# Mutations in a nanobody against a DsbD N-terminal domain protein

The target is a thiol:disulfide interchange protein DsbD N-terminal domain-containing protein from Gammaproteobacteria.

Target sequence: MSPSLAPWVAALLLIPFGAAAADTSKVVLDPRVEAHSDGTRELVIDARIEPGWILYASDFEQPQIGPRAARVILAGGEQAQGTLRSVAPREGHGRSFAGEYRYTYFSERGQLRLPIAAGSTPVNGTLRAQVCFEESGLCELVQQEIAAR

Starting nanobody (VHH), numbered sequentially along the chain: EVQLVESGGGVVQPGGSLRLSCAASGFIVYSYVMSWVRQAPGKGPEWVSSINQLEDPTLYADSVKGRFTISRDNSKNTLYLQMNSLRPEDTALYYCARDNPLSSEPWTLETVDHSSQGTLVTVSS

Backbone model:
């Protein structure tokens, strides 16, 4: 996948990106379905993250006190064929009075992938995740509906 | 400006109960890991309990499990510690503190936001 997706980026800027910005969200999602030559499909969610914020990824063991991993909840009639995977996340280490923990996260940009069963588009669901402002530790829930084509 | 103000301390007999409050301003309690820390006379600070940001998982020191309950009221931006079955060893100055879940620095009362005064709990017959 090329970082120079200018024609695609222009279409995305007109439709999904602007709407998310109006909601004061710290993350803008661009979901799509990728069909593979072997007949399998993936839900792919690209994320752009507001400067200074991080988005916790999907592939770490959640501490009892600490960050929550990203998850996708598919709409009825849709079925995951695997677990939500983060593409090239960064690693972090946190400490609190309650203990120490490791996590994975994205800054600036991120990508999540979920294997899904064959079927039609759009593939509907909800991303549930957590963003935090890196400097202060201020955190917000991400609960955004997705409709991937 | 971040401010945390504790209240609800006092003198109570062993076996009694108290509820501590921590009113916060300058930030939203719901959005941070919040903790109670206590300091007994002549001792260093001891972690008591924490409640997670955004969701309600809680954790307690072994010395208070089953007796203390941390909670928050988001409409009042206030953290609570319900203390039941109090013992003389619970006597301490109690502070509420705001944690940064992304910090890798050692957690001490000097490295986190906390109230300047705390609230004194004395358990004595």
């Amino acid at each position: 996948m090329s970082p120079s997706l200018a024609p695609w980026v222009a279409a995305l800027l007109l439709i999904p990106f602007g709407a998310a910005a109006a909601d004061t969200s710290k993350v803008v999602l661009d979901p799509r379905v990728e069909a593979h030559s072997d007949g399998t499909r993936e839900l792919v969610i690209d994320a752009r993250i507001e400067p200074g914020w991080i988005l916790y990824a999907s592939d770490f063991e959640q501490p009892q006190i600490g960050p929550r991993a990203a998850r996708v909840i598919l709409a009825g009639g849709e079925q995951a064929q695997g677990t939500l995977r983060s593409v090239a996340p960064r690693e972090g280490h946190g400490r609190s009075f309650a203990g120490e923990y490791r996590y994975t996260y994205f800054s600036e940009r991120g990508q999540l992938r979920l294997p899904i069963a064959a079927g039609s588009t759009p593939v509907n669901g909800t991303l549930r995740a957590q963003v935090c402002f890196e400097e202060s530790g201020l955190c917000e829930l991400v609960q955004q509906e997705i409709a991937a084509r | 400006e971040v401010q945390l103000v504790e209240s609800g301390g006092g003198v109570v007999q062993p076996g009694g109960s108290l509820r501590l409050s921590c009113a916060a301003s300058g930030f939203i309690v719901y959005s941070y890991v919040m903790s109670w820390v206590r300091q007994a006379p002549g001792k260093g600070p001891e972690w008591v309990s924490s409640i997670n940001q955004l969701e309600d998982p809680t954790l307690y020191a072994d010395s208070v499990k089953g007796r203390f309950t941390i909670s928050r009221d988001n409409s009042k931006n206030t953290l609570y510690l319900q203390m039941n079955s109090l013992r003389p060893e619970d006597t301490a100055l109690y502070y509420c503190a705001r944690d940064n879940p992304l910090s890798s620095e050692p957690w001490t009362l000097e490295t986190v936001d906390h109230s300047s005064q705390g609230t004194l709990v004395t358990v004595s017959s």

Every structure and every effect on binding described here comes from computation, not from experiment.

## Round 1: Glu55Asp

Glu55, in the nanobody's CDR2 loop, lies against target Arg68 and forms a salt bridge with target Arg71. Shortening it to aspartate makes predicted binding stronger than in the starting design, and this variant becomes the current lead.

Asp55 now forms its salt bridge with Arg68. The shorter side chain may hold the same negative charge in a better place, with less flexibility to lose on binding. The gain comes despite lost contacts elsewhere, including that of binder Val37 with target Phe97.

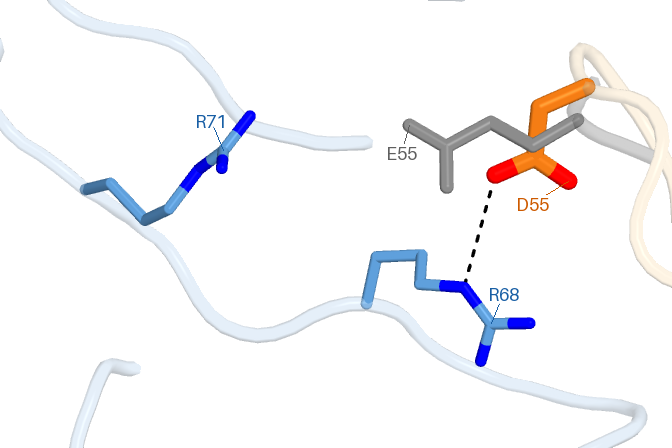
Glu55Asp beside target Arg68 and Arg71, with the old side chain in gray, the new one in orange and target residues in blue. These views use one predicted model apiece and draw its polar contacts as dashes; the description keeps to bonds found in a majority of the models.

## Round 2: Asn52Arg

This mutation puts arginine in place of CDR2's Asn52, which rests on target Ile65 and hydrogen-bonds to the backbone of target Gly66. Predicted binding is much weaker, so Asn52 stays.

Arg52 only grazes target Pro63 and Gln64. The nanobody shifts, and although its Tyr32 gains a hydrogen bond to target Cys139, its Ser31 loses backbone pairing with that residue. Arginine is probably too long for a site where a compact amide meets the target's main chain.

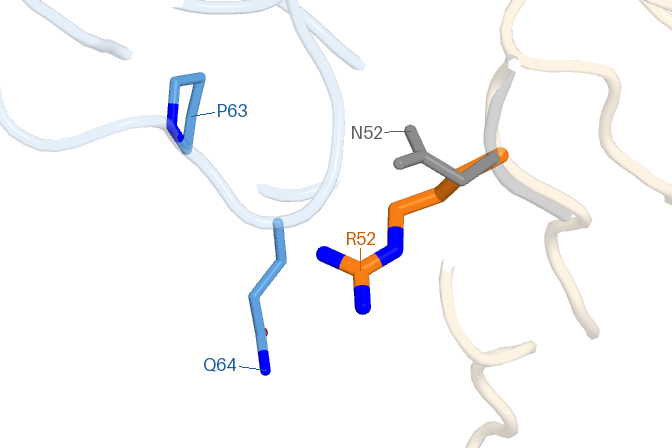
Asn52Arg near target Pro63 and Gln64, with the old binder laid onto the new pose.

## Round 3: Asn100Ser

In CDR3, Asn100 hydrogen-bonds to the backbone of target Glu134 and Glu135 and sits against the adjoining Ser136 and Gly137. Serine here is predicted to be very damaging, and the current lead is unchanged.

Ser100 makes neither hydrogen bond and only brushes Ser136 and Gly137. Though also polar, serine is likely too short to reach the backbone groups of this target loop.

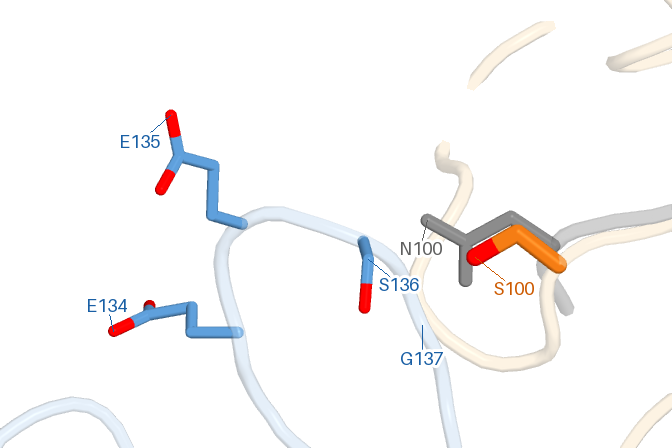
Asn100Ser with target Glu134, Glu135, Ser136 and Gly137.

## Round 4: Ile51Tyr and Trp107Glu

Binder Ile51, at the start of CDR2, has only marginal contact with target Ile65, while Trp107 in CDR3 lies across target Arg95, Ser96 and Phe97. With tyrosine at 51 and glutamate at 107, predicted binding is far weaker. Neither mutation is kept.

The variant cannot be placed reliably on the target, so there are no new contacts to interpret. Position 51 usually points into a nanobody's own fold, where tyrosine could be too bulky, and glutamate replaces a broad aromatic surface with a charge. This round cannot separate those possibilities.

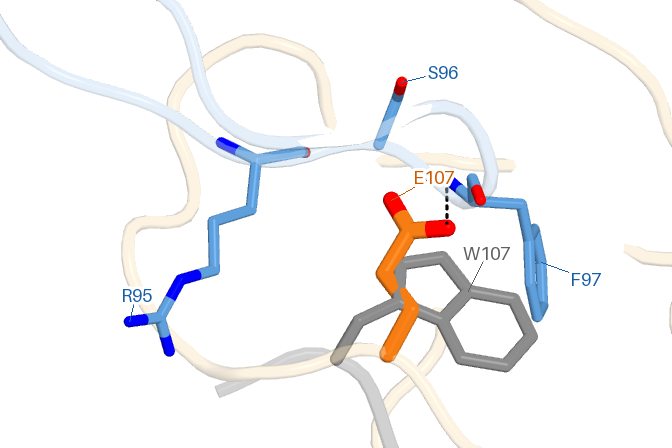
Trp107Glu with target Arg95, Ser96 and Phe97.

## Round 5: Ser50Met

Ser50, on the binder strand leading into CDR2, touches target Ile65. Methionine at this position is predicted to be advantageous and joins the current lead.

Met50 keeps the Ile65 contact and also reaches target Ser96 and Phe97. Its flexible, nonpolar side chain plausibly fills space between the hydrophobic Ile65 and Phe97. That appears to outweigh the loss of backbone hydrogen bonds from binder Pro101 to target Tyr101 and from binder Ser103 to target Arg95.

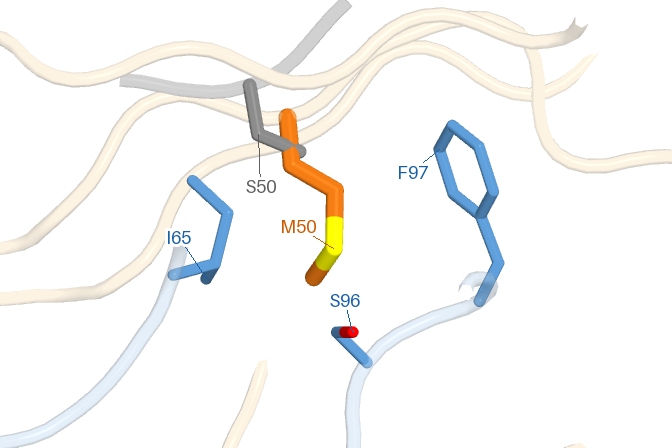
Ser50Met with target Ile65, Ser96 and Phe97.

## Round 6: Tyr30Phe and Ile51Phe

Phenylalanine replaces both Tyr30 in CDR1, which skims target Leu141, and binder Ile51, which skims target Ile65. The pair is predicted to be severely damaging and is dropped.

No dependable binding pose emerges, so contacts cannot explain the result. As in round 4, the variant has an aromatic ring at position 51, which suggests that extra bulk there disturbs the base of CDR2. Position 51 is not changed alone in either round, however, and the missing Tyr30 hydroxyl could also matter.

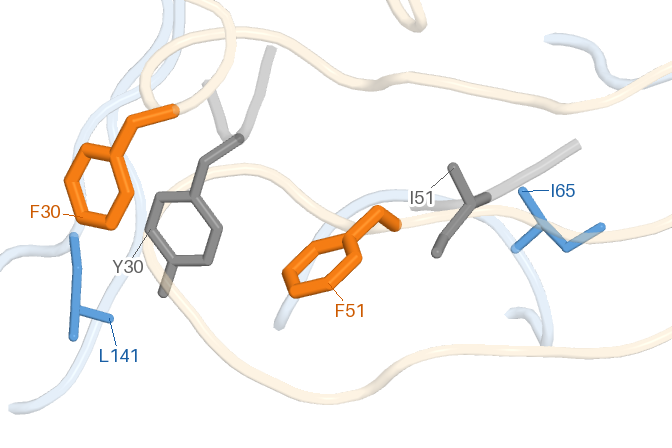
Tyr30Phe and Ile51Phe with target Ile65 and Leu141.

## Round 7: Pro57Ser

Pro57 in CDR2 leans on Gln64 in a target loop. When it becomes serine, predicted binding is stronger, and the mutation is carried forward.

Ser57 trades the Gln64 contact for a hydrogen bond to target Arg68, already the partner of binder Asp55. The likely benefit is fuller polar pairing around that arginine, though releasing proline's constraint on the backbone may also help.

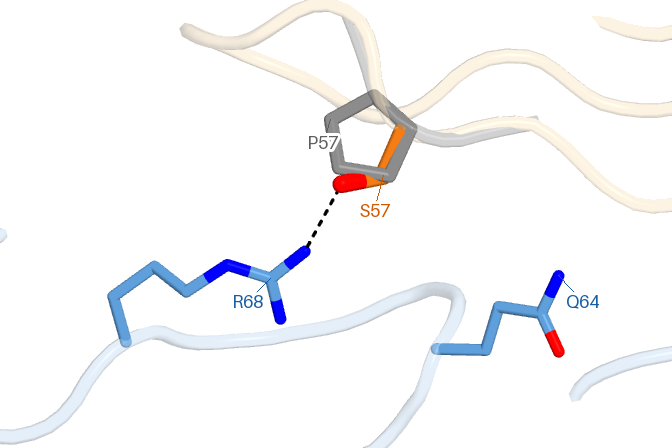
Pro57Ser with target Gln64 and Arg68.

## Round 8: Leu102Arg

Leu102 in CDR3 nestles against target Ile54, Tyr103 and Glu134. Arginine in its place gives weaker predicted binding, so the current lead keeps leucine.

Arg102 finds no lasting contact with the target, even with the acidic Glu134. The isoleucine and tyrosine make this patch largely nonpolar, and it probably offers too little to repay stripping water from a charged group.

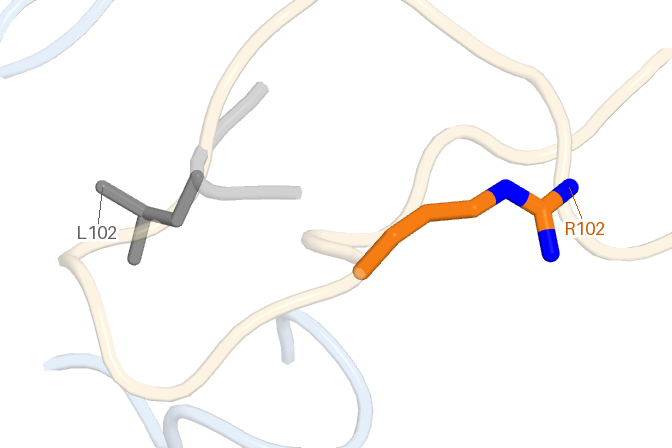
Leu102Arg, with the old binder laid onto the new pose and no target residue close enough to be drawn.

## Round 9: Leu59Ile

Just past the CDR2 loop, Leu59 contacts target Ile65, Phe97 and Ala98. Its isomer isoleucine is predicted to be tolerated, but brings no clear gain and is not adopted.

Ile59 still meets Ile65 and Ala98, and exchanges Phe97 for target Gln64. The site seems to accept either shape of medium-sized hydrophobic side chain.

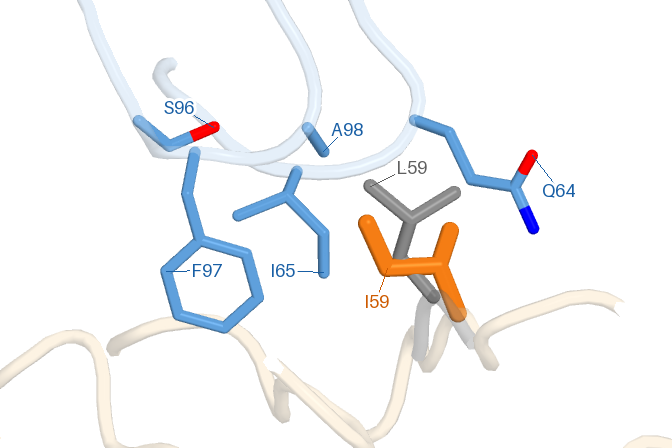
Leu59Ile with target Gln64, Ile65, Ser96, Phe97 and Ala98.

## Round 10: Trp107Gly

Glycine removes the whole side chain of binder Trp107, which covers target Arg95, Ser96 and Phe97. Predicted binding is about the same, and the current lead stays as it is.

Gly107 gives up that packing but makes a hydrogen bond to Arg95 through its backbone. Either this bond compensates, or the tryptophan contributes less than its size suggests. The loss of the ring alone is therefore unlikely to explain round 4.

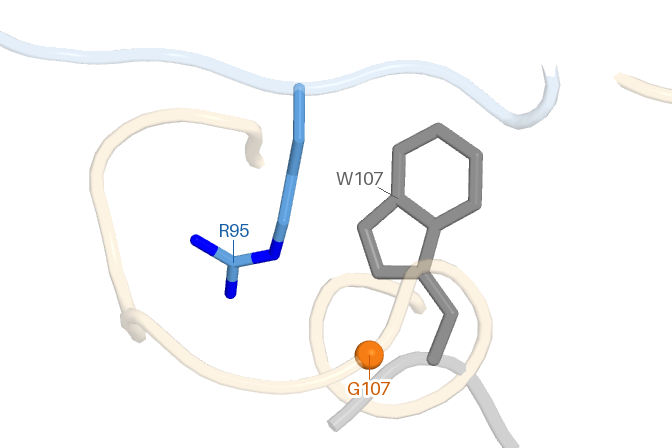
Trp107Gly near target Arg95, with the old binder laid onto the new pose.

## Round 11: Gln53Tyr and Thr58Lys

In CDR2, Gln53 touches target Cys139, and the backbone of Thr58 hydrogen-bonds to target Gln64. Changing them to tyrosine and lysine leaves predicted binding essentially unchanged, and neither is retained.

Tyr53 spreads over target Gly66, Gln130, Cys132 and Cys139 and hydrogen-bonds to Gln130, while Lys58 preserves the backbone bond. The added contacts do not explain the flat outcome. They may be worth little, or the two mutations may offset each other.

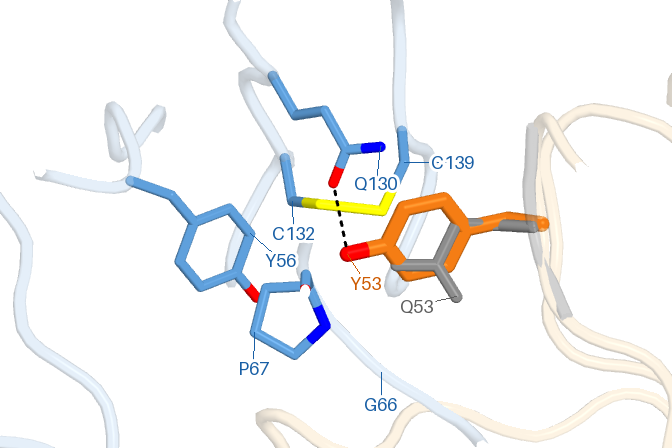
Gln53Tyr with target Tyr56, Gly66, Pro67, Gln130, Cys132 and Cys139.

## Round 12: Ser31Ile

Ser31 in CDR1 pairs backbone to backbone with Cys139 on a target strand, and its hydroxyl also bonds to that residue's main chain. With isoleucine here, predicted binding is much weaker. Ser31 remains.

Ile31 loses these hydrogen bonds and scarcely reaches Cys139. Binder Tyr32 also parts from target Ser136 and Gly137, and binder Asn100 loses its bond to target Glu134. A branched side chain without a hydroxyl probably prevents the close approach on which these neighboring contacts depend.

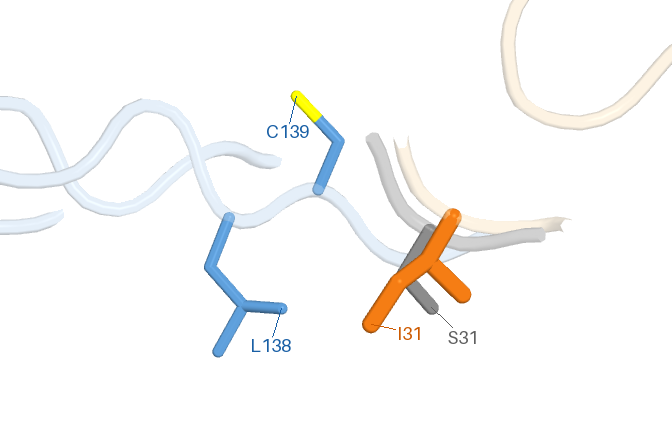
Ser31Ile with target Leu138 and Cys139.

## Round 13: Gln53Pro

Binder Gln53, which rests against target Cys139, now changes alone to proline. The mutation is predicted to be tolerated, with no real change, and the current lead keeps glutamine.

Pro53 maintains the Cys139 contact, although packing is lost between binder Val33 and target Ile65 and between binder Asn52 and target Gly66. Together with round 11, this suggests that position 53 has no particular need for glutamine's amide.

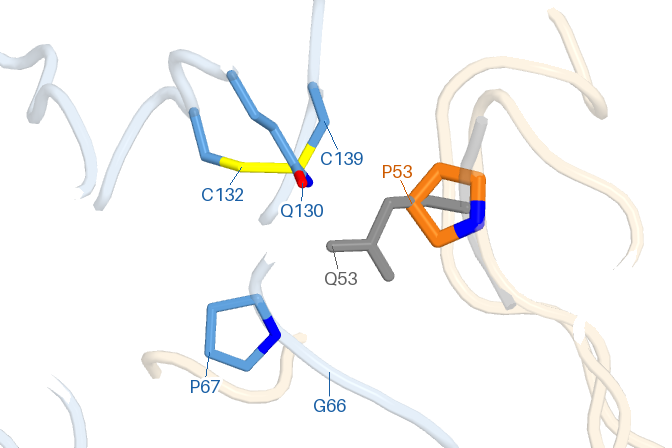
Gln53Pro with target Gly66, Pro67, Gln130, Cys132 and Cys139.

## Round 14: Ser104Lys and Trp107Leu

Both mutations fall in CDR3, where Ser104 has no consistent contact with the target and Trp107 lies over target Arg95, Ser96 and Phe97. Together they are predicted to be advantageous, and both enter the current lead.

Lys104 likewise has no regular partner, and Leu107 touches Arg95 and Phe97 but no longer Ser96. These contacts do not account for the gain. Leucine may fit more easily, or lysine may alter the loop's shape or electrostatics, but neither can be credited alone.

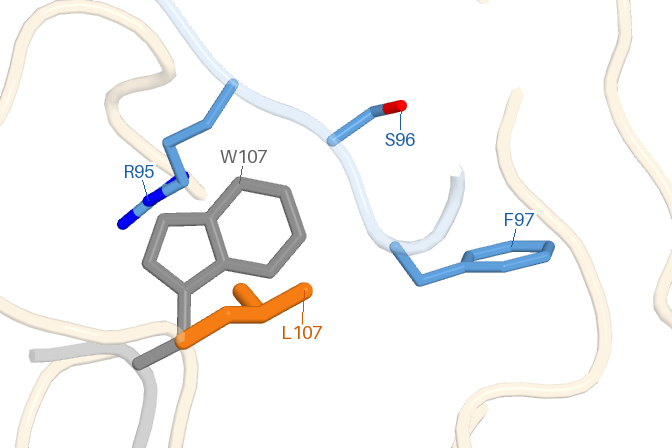
Trp107Leu with target Arg95, Ser96 and Phe97.

## Round 15: Thr58Val

Binder Thr58 uses its backbone to hydrogen-bond to target Gln64, and valine swaps its side-chain hydroxyl for a methyl group. Predicted binding holds level, so threonine stays.

Val58 makes the same bond, as Lys58 does in round 11. The side chain probably matters little because the interaction belongs to the main chain.

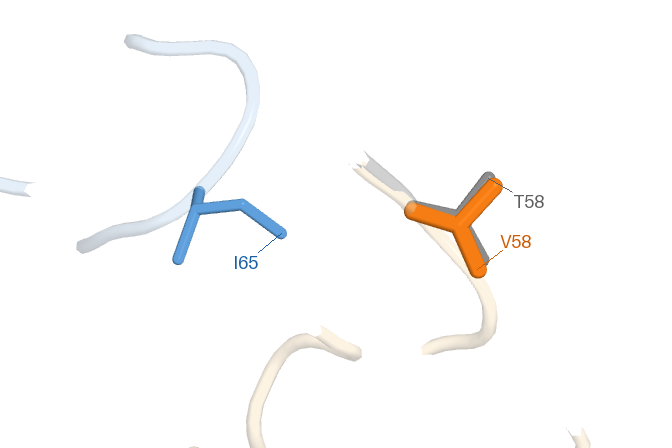
Thr58Val near target Ile65.

## The design with Ser50Met, Glu55Asp, Pro57Ser, Ser104Lys and Trp107Leu

The best design of the series is the lead from round 14. Its predicted binding is much stronger than that of the starting design, and its interface is modelled with confidence.

Its sequence is: EVQLVESGGGVVQPGGSLRLSCAASGFIVYSYVMSWVRQAPGKGPEWVSMINQLDDSTLYADSVKGRFTISRDNSKNTLYLQMNSLRPEDTALYYCARDNPLSKEPLTLETVDHSSQGTLVTVSS

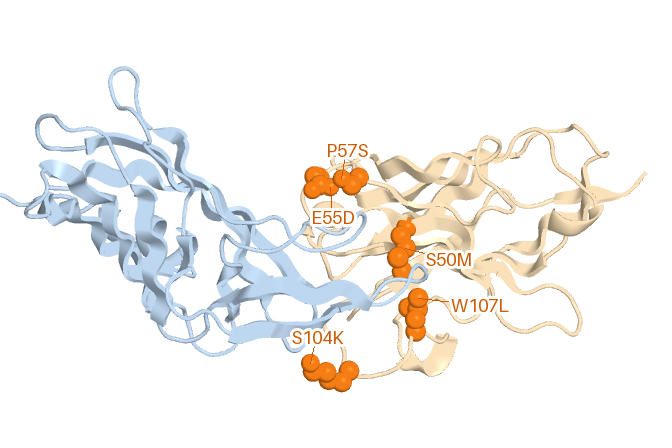
The whole final complex, with the target in pale blue, the binder in pale orange and the side chains that differ from the start as orange spheres.

## What this target wants from a binder

The predictions favor compact polar residues that hydrogen-bond to the target's backbone: binder Ser31 to Cys139, Asn52 to Gly66, and Asn100 to Glu134 and Glu135. The one replacement tried at each is predicted to be very damaging, which suggests that reach matters as well as polarity.

They also favor nonpolar side chains on the hydrophobic patches, with binder Met50 spanning target Ile65 and Phe97, leucine or isoleucine at 59 beside it, and binder Leu102 against target Ile54 and Tyr103. Target Arg68 is best served by a short acid at binder position 55 and a small hydrogen-bonding residue at 57. Binder positions 53, 58 and 107 appear more permissive, and Leu107 is favored in combination with Lys104.

The predictions argue against bulk at binder positions 31 and 52, a shorter side chain at 100 and a positive charge at 102. Aromatic residues at 51 also look best avoided, although that evidence comes only from paired mutations.